The target is a protein of the SMI1 / KNR4 family (SUKH-1), from Pseudomonadota.

Target sequence: MEYHLTEGQLNGPAEVSAVDGLSTHLGVALPDSYIEFLKKHDGGEGFIRDSYIVFWKAEEIIDFNREYEVETYAPGIFLFASDGGGEGYGFDTEDAALPIVRIPFIGVERKYAISVASDIPDLFARLADRNEWPE

Starting binder, a nanobody (VHH), numbered sequentially along the chain: EVQLLESGGGEVQPGGSLRLSCAASGFTFRRYLMSWYRQAPGKQREWVSVIGYLGATRYAESVKGRFTISRDNAKNTLYLQMSSLRAEDTAVYYCAKDASPSPGTGLDYWGQGTLVTVKP

Backbone model:
Amino acid sequence: MEYHLTEGQLNGPAEVSAVDGLSTHLGVALPDSYIEFLKKHDGGEGFIRDSYIVFWKAEEIIDFNREYEVETYAPGIFLFASDGGGEGYGFDTEDAALPIVRIPFIGVERKYAISVASDIPDLFARLADRNEWPE
Amino acid sequence: EVQLLESGGGEVQPGGSLRLSCAASGFTFRRYLMSWYRQAPGKQREWVSVIGYLGATRYAESVKGRFTISRDNAKNTLYLQMSSLRAEDTAVYYCAKDASPSPGTGLDYWGQGTLVTVKP
């Protein structure tokens, strides 16, 4: 997987127990591409062209979702990253394909979620090529 | 309520240095990308620099090598160390929360600014 990150870095692998804890918390399986990403990189940050992204550590994700009250206001969304500009990236667990959505942290509600990528490799590719990036 | 309070501006001779500070409150500072912008009279607001959640940095080409952005997460403070100042650096400098270099970043997420004047 080619990340296209500049001016930043990805961490080393996540603890297996932290990854397992996410699936247990959700009650559904995480996307295989995200599990494979975490096995190599327990979060990190950087720029893909002009876009900033930060991936949260596996051990922090549940706390971030709780802090943003996602279960209350956007049930079924599971946030794992931020664009640094007030929006988060998450999986939509109410869709069997588990697409990646972008959703604002202020007024976090499912109706404001915008599908942006099909999986983690697609997210990196679409950030690197802004032609198909939704506004 | 997000508050961002810039300070450290003033008058300086060309080639001089200044250190700007931005005190932040009302949000969990360490979790957000922070930026500096500037606006000279009669010009559009210009992005200057950004520092990420874990310390990644990027600079506008016009200030690269002369300005250094930093943050102190324990003190909820963003800094801009400016060196080798030039007349074209004269502007009001703004600290911003969550602001990317993209147009349309909300005005509700930045401070009132601090004036930097570089004398001719």
């Amino acid at each position: 997987m080619e990340y296209h990150l500049t001016e930043g870095q990805l961490n080393g692998p996540a603890e297996v127990s932290a990854v397992d804890g996410l699936s247990t918390h959700l009650g559904v399986a995480l996307p295989d591409s995200y599990i494979e990403f975490l096995k190599k990189h327990d979060g990190g940050e950087g720029f893909i062209r002009d876009s900033y992204i930060v991936f949260w550590k596996a051990e922090e994700i549940i706390d971030f979702n709780r802090e943003y009250e996602v279960e209350t206001y956007a049930p079924g969304i599971f946030l794992f990253a931020s664009d640094g500009g007030g929006e988060g990236y998450g999986f939509d667990t109410e869709d069997a394909a588990l697409p990646i959505v972008r959703i604002p942290f202020i007024g976090v509600e499912r109706k404001y979620a915008i599908s942006v990528a099909s999986d983690i490799p697609d997210l990196f590719a679409r950030l690197a090529d802004r032609n198909e990036w939704p506004e | 309520e997000v508050q961002l309070l810039e300070s450290g501006g003033g008058e300086v001779q060309p080639g001089g240095s200044l250190r700007l500070s931005c005190a932040a409150s009302g949000f969990t500072f360490r979790r957000y990308l922070m930026s500096w912008y500037r606006q000279a009279p009669g010009k559009q607001r210009e992005w200057v620099s950004v520092i990420g959640y874990l310390g990644a940095t990027r600079y506008a080409e016009s200030v690269k090598g002369r300005f250094t952005i930093s943050r102190d997460n324990a003190k909820n403070t963003l800094y801009l160390q400016m060196s080798s100042l030039r007349a074209e650096d004269t502007a009001v400098y703004y600290c911003a929360k969550d602001a990317s270099p993209s147009p349309g970043t909300g005005l509700d997420y930045w401070g009132q600014g601090t004036l930097v004047t570089v004398k001719p």

All structures and effects on binding described here are computed predictions, not measurements.

## Trial 1: Y53A + A56R + D98Q

Does the binder gain or lose affinity with Y53A + A56R + D98Q? It is predicted to lose a great deal. In the starting binder's CDR2, Y53 and A56 form backbone hydrogen bonds to target E45, and Y53 rests against target Y52 and V54. In CDR3, D98 lies against target G85. The variant has no reliable pose, and no single swap can be blamed. The starting design stays.

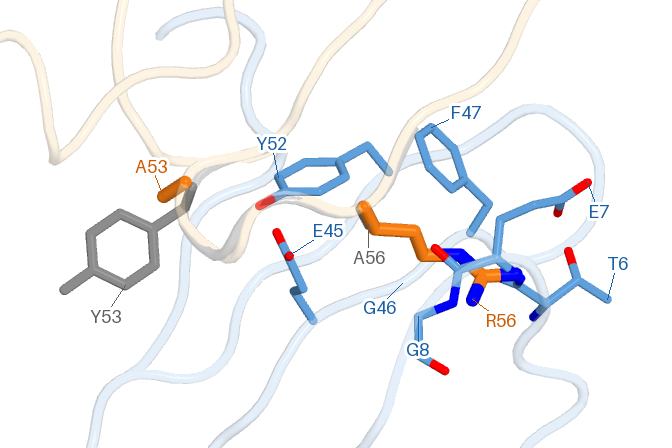
A56R and Y53A are laid onto the earlier pose near target E7, E45, F47 and Y52, with old side chains gray, new ones orange and target residues blue. Only one of the repeated predictions is pictured each time, with dashes for its possible hydrogen bonds; a bond that most other predictions lack is treated as absent in the text.

## Trial 2: L54K + A56G + A99T

Does L54K + A56G + A99T bind less well than the starting design? Yes, far less well in the prediction, so it is dropped. In CDR2, L54 sits against target G44 and E45, and A56 against E45, while A99 in CDR3 has no lasting contact. The variant cannot be placed with confidence. Disturbed CDR2 packing is a plausible cause, though the swaps are not separated.

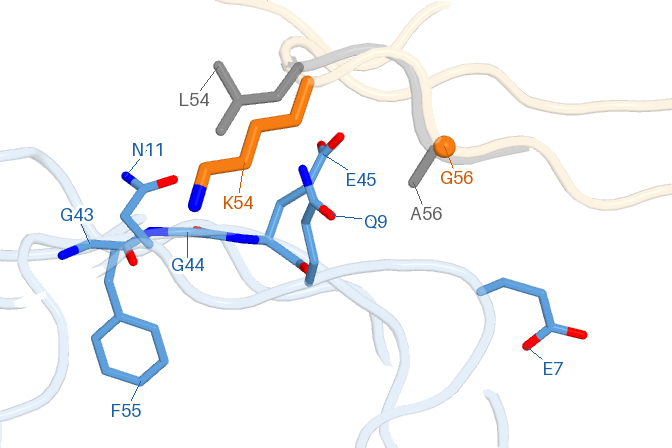
L54K and A56G are overlaid on the earlier pose beside target G43, G44 and E45.

## Trial 3: L33V + G55Y + A99H

Does L33V + G55Y + A99H retain, exceed or fall short of the starting design's binding? It is predicted to fall short and is not kept. V33 in CDR1 preserves the leucine's contacts with target Y52 and G84 and adds V54. Y55 in CDR2 keeps the backbone hydrogen bond to target E45, and H99 grazes the target's G84–G86 loop. The pose shifts: binder Y53 trades its backbone bond to target Y52 for a bond to the backbone of target F55, and binder Y32 bonds to target E67. New contacts need not mean a better fit.

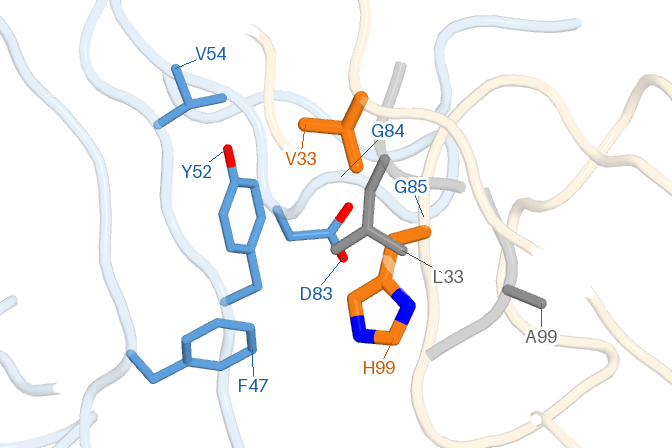
L33V and A99H are shown with target Y52, V54, G84 and G85.

## Trial 4: A56K

How would you describe the impact of A56K on binding? Strongly negative, by prediction, so alanine stays. Binder A56 lies against target E45 and makes a backbone hydrogen bond to it. Lysine might seem a natural partner for that glutamate, but no dependable pose emerges. A long side chain probably fits poorly where the chains run so close.

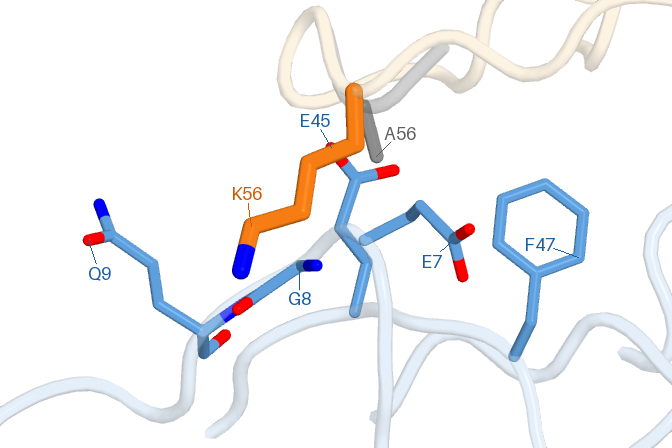
A56K is laid onto the earlier pose near target E7, E45 and F47.

## Trial 5: G52D

What does G52D do to the interaction? It is predicted to loosen it greatly, and glycine stays. G52 in CDR2 only brushes target E45 and Y52, yet the variant finds no convincing pose. The site may have no room for a side chain, and an acid could also be repelled by target E45.

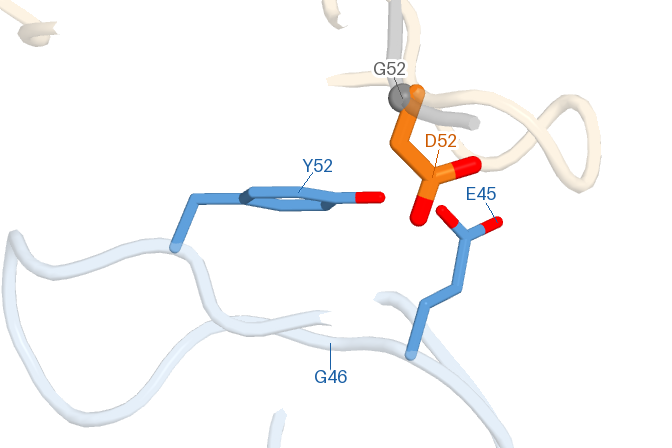
G52D is overlaid on the earlier pose with target E45, G46 and Y52.

## Trial 6: R31F

Is affinity gained or lost with R31F? Predicted affinity rises, making this the best design so far. R31 in CDR1 touches F64 and forms a salt bridge with E67, both on a target helix. Phenylalanine gives up the bridge, nestles among target W56, F64 and Y68, and makes a backbone hydrogen bond to target S82. Binder Y32 also gains contact with target G85, and binder A56 and P101 with target F47. Together, these contacts seem to outweigh the lost charge pair.

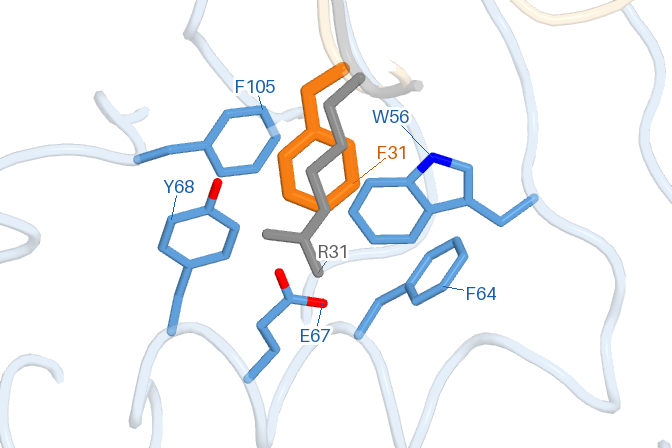
R31F is shown by target W56, F64, E67 and Y68, with the old binder laid onto the new pose.

## Trial 7: Y53F

Does the Y53F variant bind less well than the best design so far? No, it is predicted to bind about as well, and is not adopted. Removing the hydroxyl costs a hydrogen bond to target E60, but the ring still meets target V54 and now F64. The backbone bonds to target E45 and Y52 survive, and the hydroxyl appears dispensable.

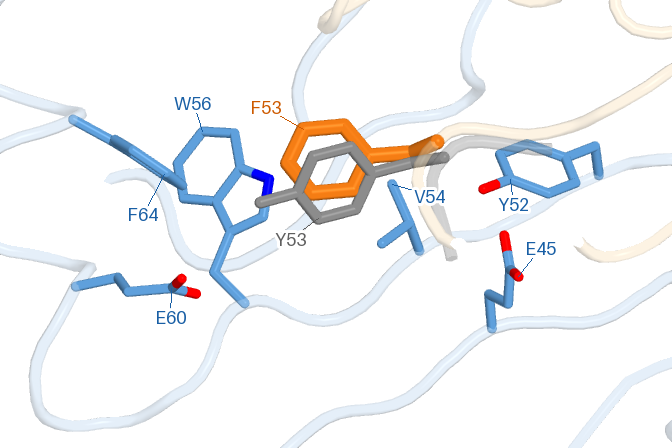
Y53F is shown among target E45, Y52, V54, E60 and F64.

## Trial 8: F31L + G52I + G55N

Does F31L + G52I + G55N match, beat or trail the best design so far? Its predicted binding trails far behind, and it is discarded. The swaps remove the ring lying against target W56, F64 and Y68 and replace the CDR2 glycines beside target E45. No trustworthy pose results. Crowding at binder position 52 would agree with G52D, but any of these swaps could contribute.

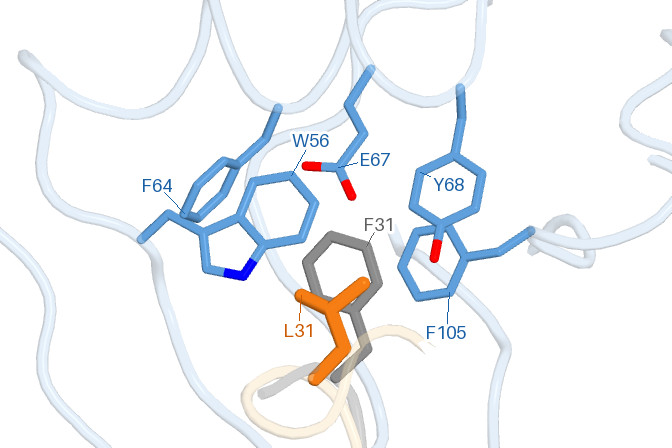
F31L is laid onto the earlier pose near target W56, F64 and Y68.

## Trial 9: S102L

What impact does S102L have on binding? A negligible one in the prediction, so serine stays. S102 in CDR3 skims target D50, and leucine leans on it more fully. Meanwhile, binder R30 loses contact with target F64, and binder F31 with target W56. A hydrophobic side chain probably has little to gain against a charged loop residue.

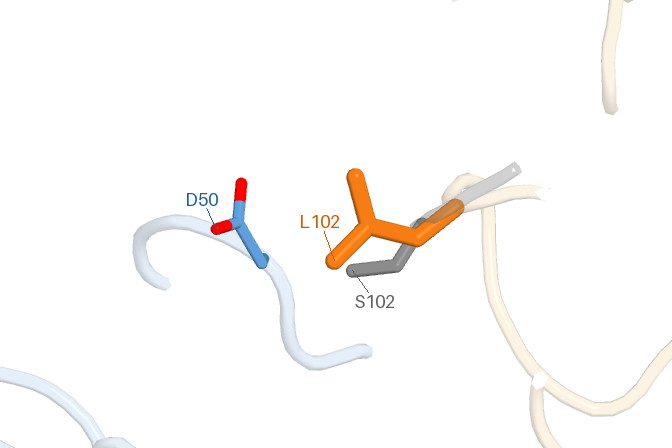
S102L is shown beside target D50.

## Trial 10: Y53L

What does Y53L do to the interaction? It is predicted to tighten it, and joins R31F in the best design so far. Leucine keeps the backbone hydrogen bonds to target E45 and Y52, drops the bond to E60, and packs against Y52 instead of V54. Since phenylalanine made little difference, a smaller, branched hydrophobic side chain may suit these target strands better than a ring.

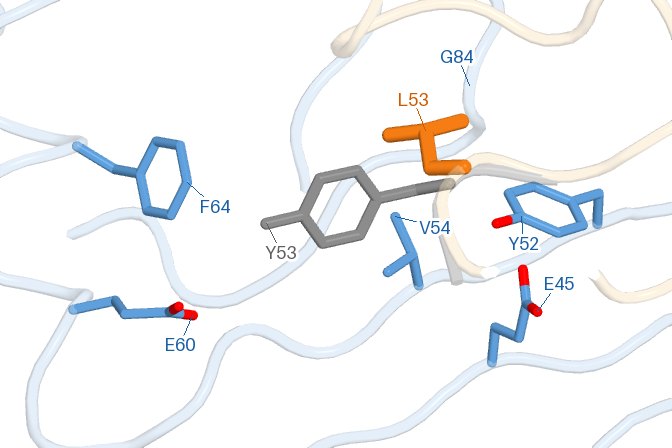
Y53L is shown with target E45, Y52, V54 and E60.

## Trial 11: R58Y

Does the binder gain or lose affinity with R58Y? Predicted affinity drops sharply, so arginine stays. R58 in CDR2 forms a salt bridge with target E7 and hydrogen bonds to target T6 and the R49 backbone. Tyrosine lies against target E7, G8 and F47 but makes none of those polar links, and the pose moves. Packing alone seems insufficient here.

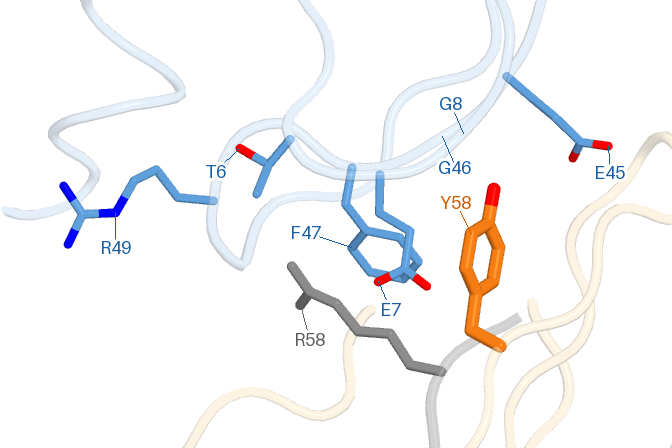
R58Y is shown among target T6, E7, G8, F47 and R49.

## Trial 12: S102G

Does the S102G variant bind less well? No, its computed binding is about the same, and it is not taken forward. In the best design so far, binder S102 rests on target D50 and hydrogen-bonds to its backbone. Glycine holds no steady contact, suggesting that these interactions contribute little.

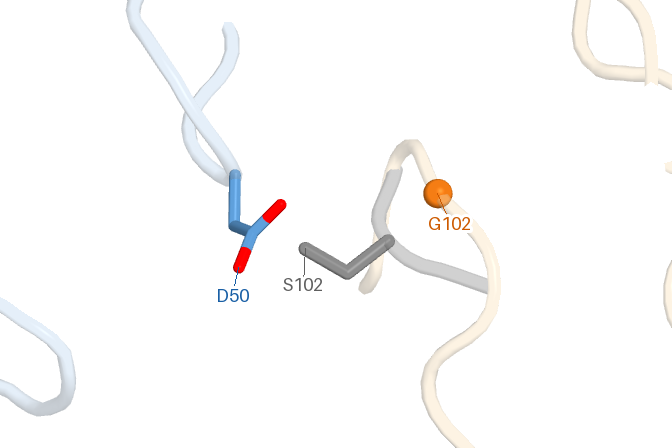
S102G is shown next to target D50.

## Trial 13: F31R + D98E + P101G

Does F31R + D98E + P101G retain, exceed or fall short of the current binding? It is predicted to exceed it, and all three swaps are carried forward. The restored R31 regains its salt bridge with target E67, lies along F64 and Y68, and hydrogen-bonds to Y68. In CDR3, E98 only grazes target G84 and G85, as aspartate did. G101 exchanges proline's packing against target F47, D50, S51 and Y52 for a backbone-to-backbone hydrogen bond with Y52. Glycine's flexibility and free backbone NH may allow this, but no swap can be credited alone.

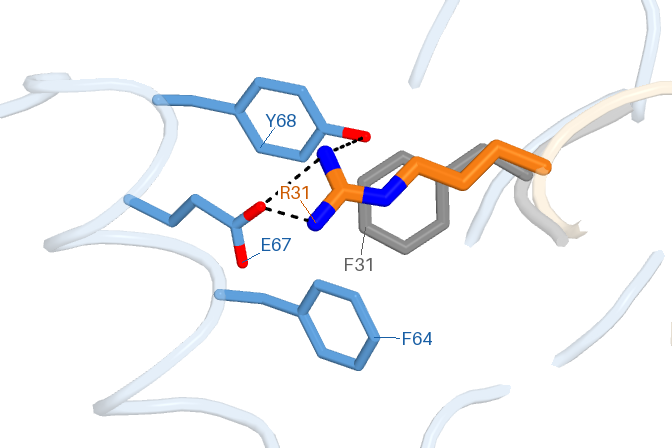
F31R is shown against target F64, E67 and Y68.

## Trial 14: R58K

How does R58K affect binding? Negligibly, by prediction, and arginine remains. Lysine keeps the contact with target F47 and the hydrogen bond to the R49 backbone. It loses the links to target T6 and E7 but forms a salt bridge with D50. Set beside R58Y, this suggests that the site needs a long, positive side chain, with either acid serving as partner.

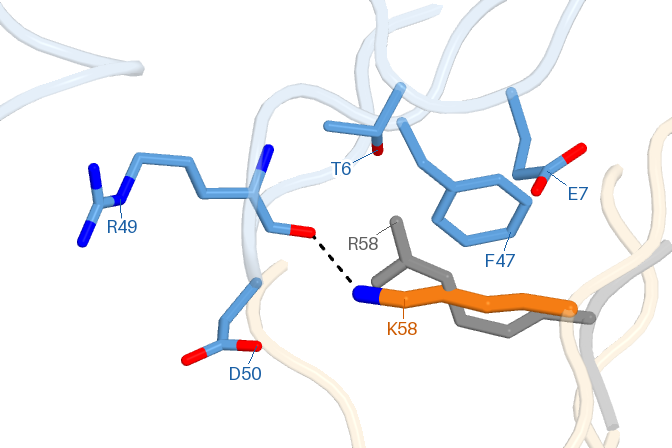
R58K is shown with target T6, E7, F47, R49 and D50.

## Trial 15: R31K

What does R31K do to the interaction? Nothing notable: the modelled interaction holds, and the design is unchanged. Lysine preserves the salt bridge with target E67 and the packing against Y68. Arginine's contact with target F64 and hydrogen bond to Y68 go, apparently at little cost.

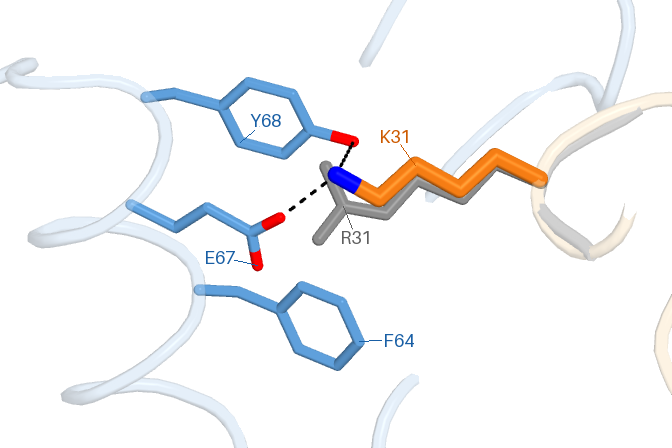
R31K is shown beside target F64, E67 and Y68.

## Trial 16: Y32H

Is affinity gained or lost with Y32H? Neither, as predicted affinity is roughly conserved, and tyrosine stays. Y32 in CDR1 lies against target G85 and G86, whereas the smaller histidine only brushes that loop. Close packing from this position seems to matter little.

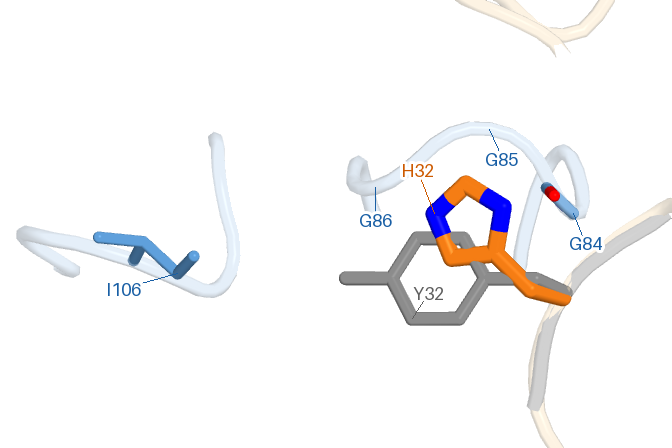
Y32H is shown near target G84, G85, G86 and I106.

## Trial 17: G52D

Does the best design so far bind less well with G52D? Yes, it is predicted to bind far less well, and glycine stays. Binder G52 still makes only glancing contact with target E45 and Y52, and aspartate again leaves no reliable pose. The changes elsewhere have apparently not eased the constraint on size or charge here.

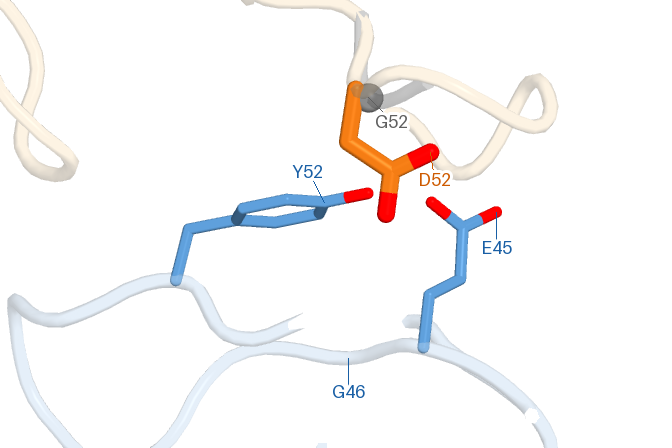
G52D is laid onto the preceding design's pose beside target E45, G46 and Y52.

## Trial 18: L33H

Does L33H match, beat or trail the best design so far? It roughly matches it in predicted binding and is not adopted. Like leucine, histidine sits against target Y52 and G84 and keeps the backbone-to-backbone bond with G84. Binder P103 gains contact with target Y52, while binder L54 loses target G44. The site seems to accept a more polar side chain of similar size.

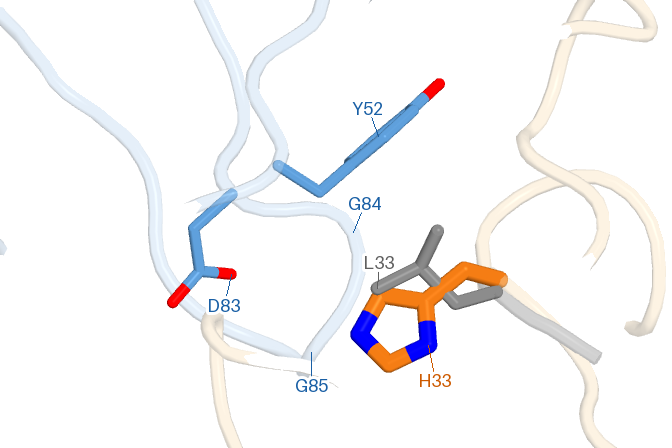
L33H is shown with target Y52, D83, G84 and G85.

## The resulting design

Which design ranks highest overall? It is the one from trial 13, predicted to bind far better than the start, with a confidently modelled interface. It differs from the start by Y53L + D98E + P101G, since position 31 has returned to arginine.

Final sequence: EVQLLESGGGEVQPGGSLRLSCAASGFTFRRYLMSWYRQAPGKQREWVSVIGLLGATRYAESVKGRFTISRDNAKNTLYLQMSSLRAEDTAVYYCAKEASGSPGTGLDYWGQGTLVTVKP

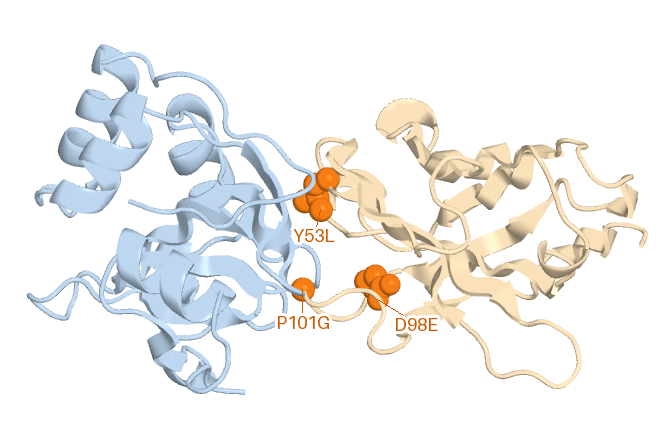
The whole final complex shows the target in pale blue and the binder in pale orange, with side chains that differ from the start as orange spheres.

## What the target wants

What do the predictions favor in a binder? They favor a CDR2 whose positions 53–56 form backbone hydrogen bonds to target E45, with glycine at 52, leucine over a ring at 53, and a small alanine at 56. Binder L54 and G55 belong to this stretch, though they were changed only in combinations. Binder V50 and R58 cover target F47, and position 58 does best with arginine or lysine, which can reach target E7 or D50.

At binder position 31, arginine or lysine pairs with E67 on the target helix, while phenylalanine, better than arginine in the starting design, uses the aromatic residues nearby. Binder positions 32 and 33 meet the target's glycine-rich loop, and each tolerates histidine. In CDR3, G101 bonds to the backbone of target Y52 and is favored together with R31 and E98, while position 102 is permissive.

The predictions argue against replacing binder G52, putting a long, positive side chain at 56, or trading the charge at 58 for an aromatic ring.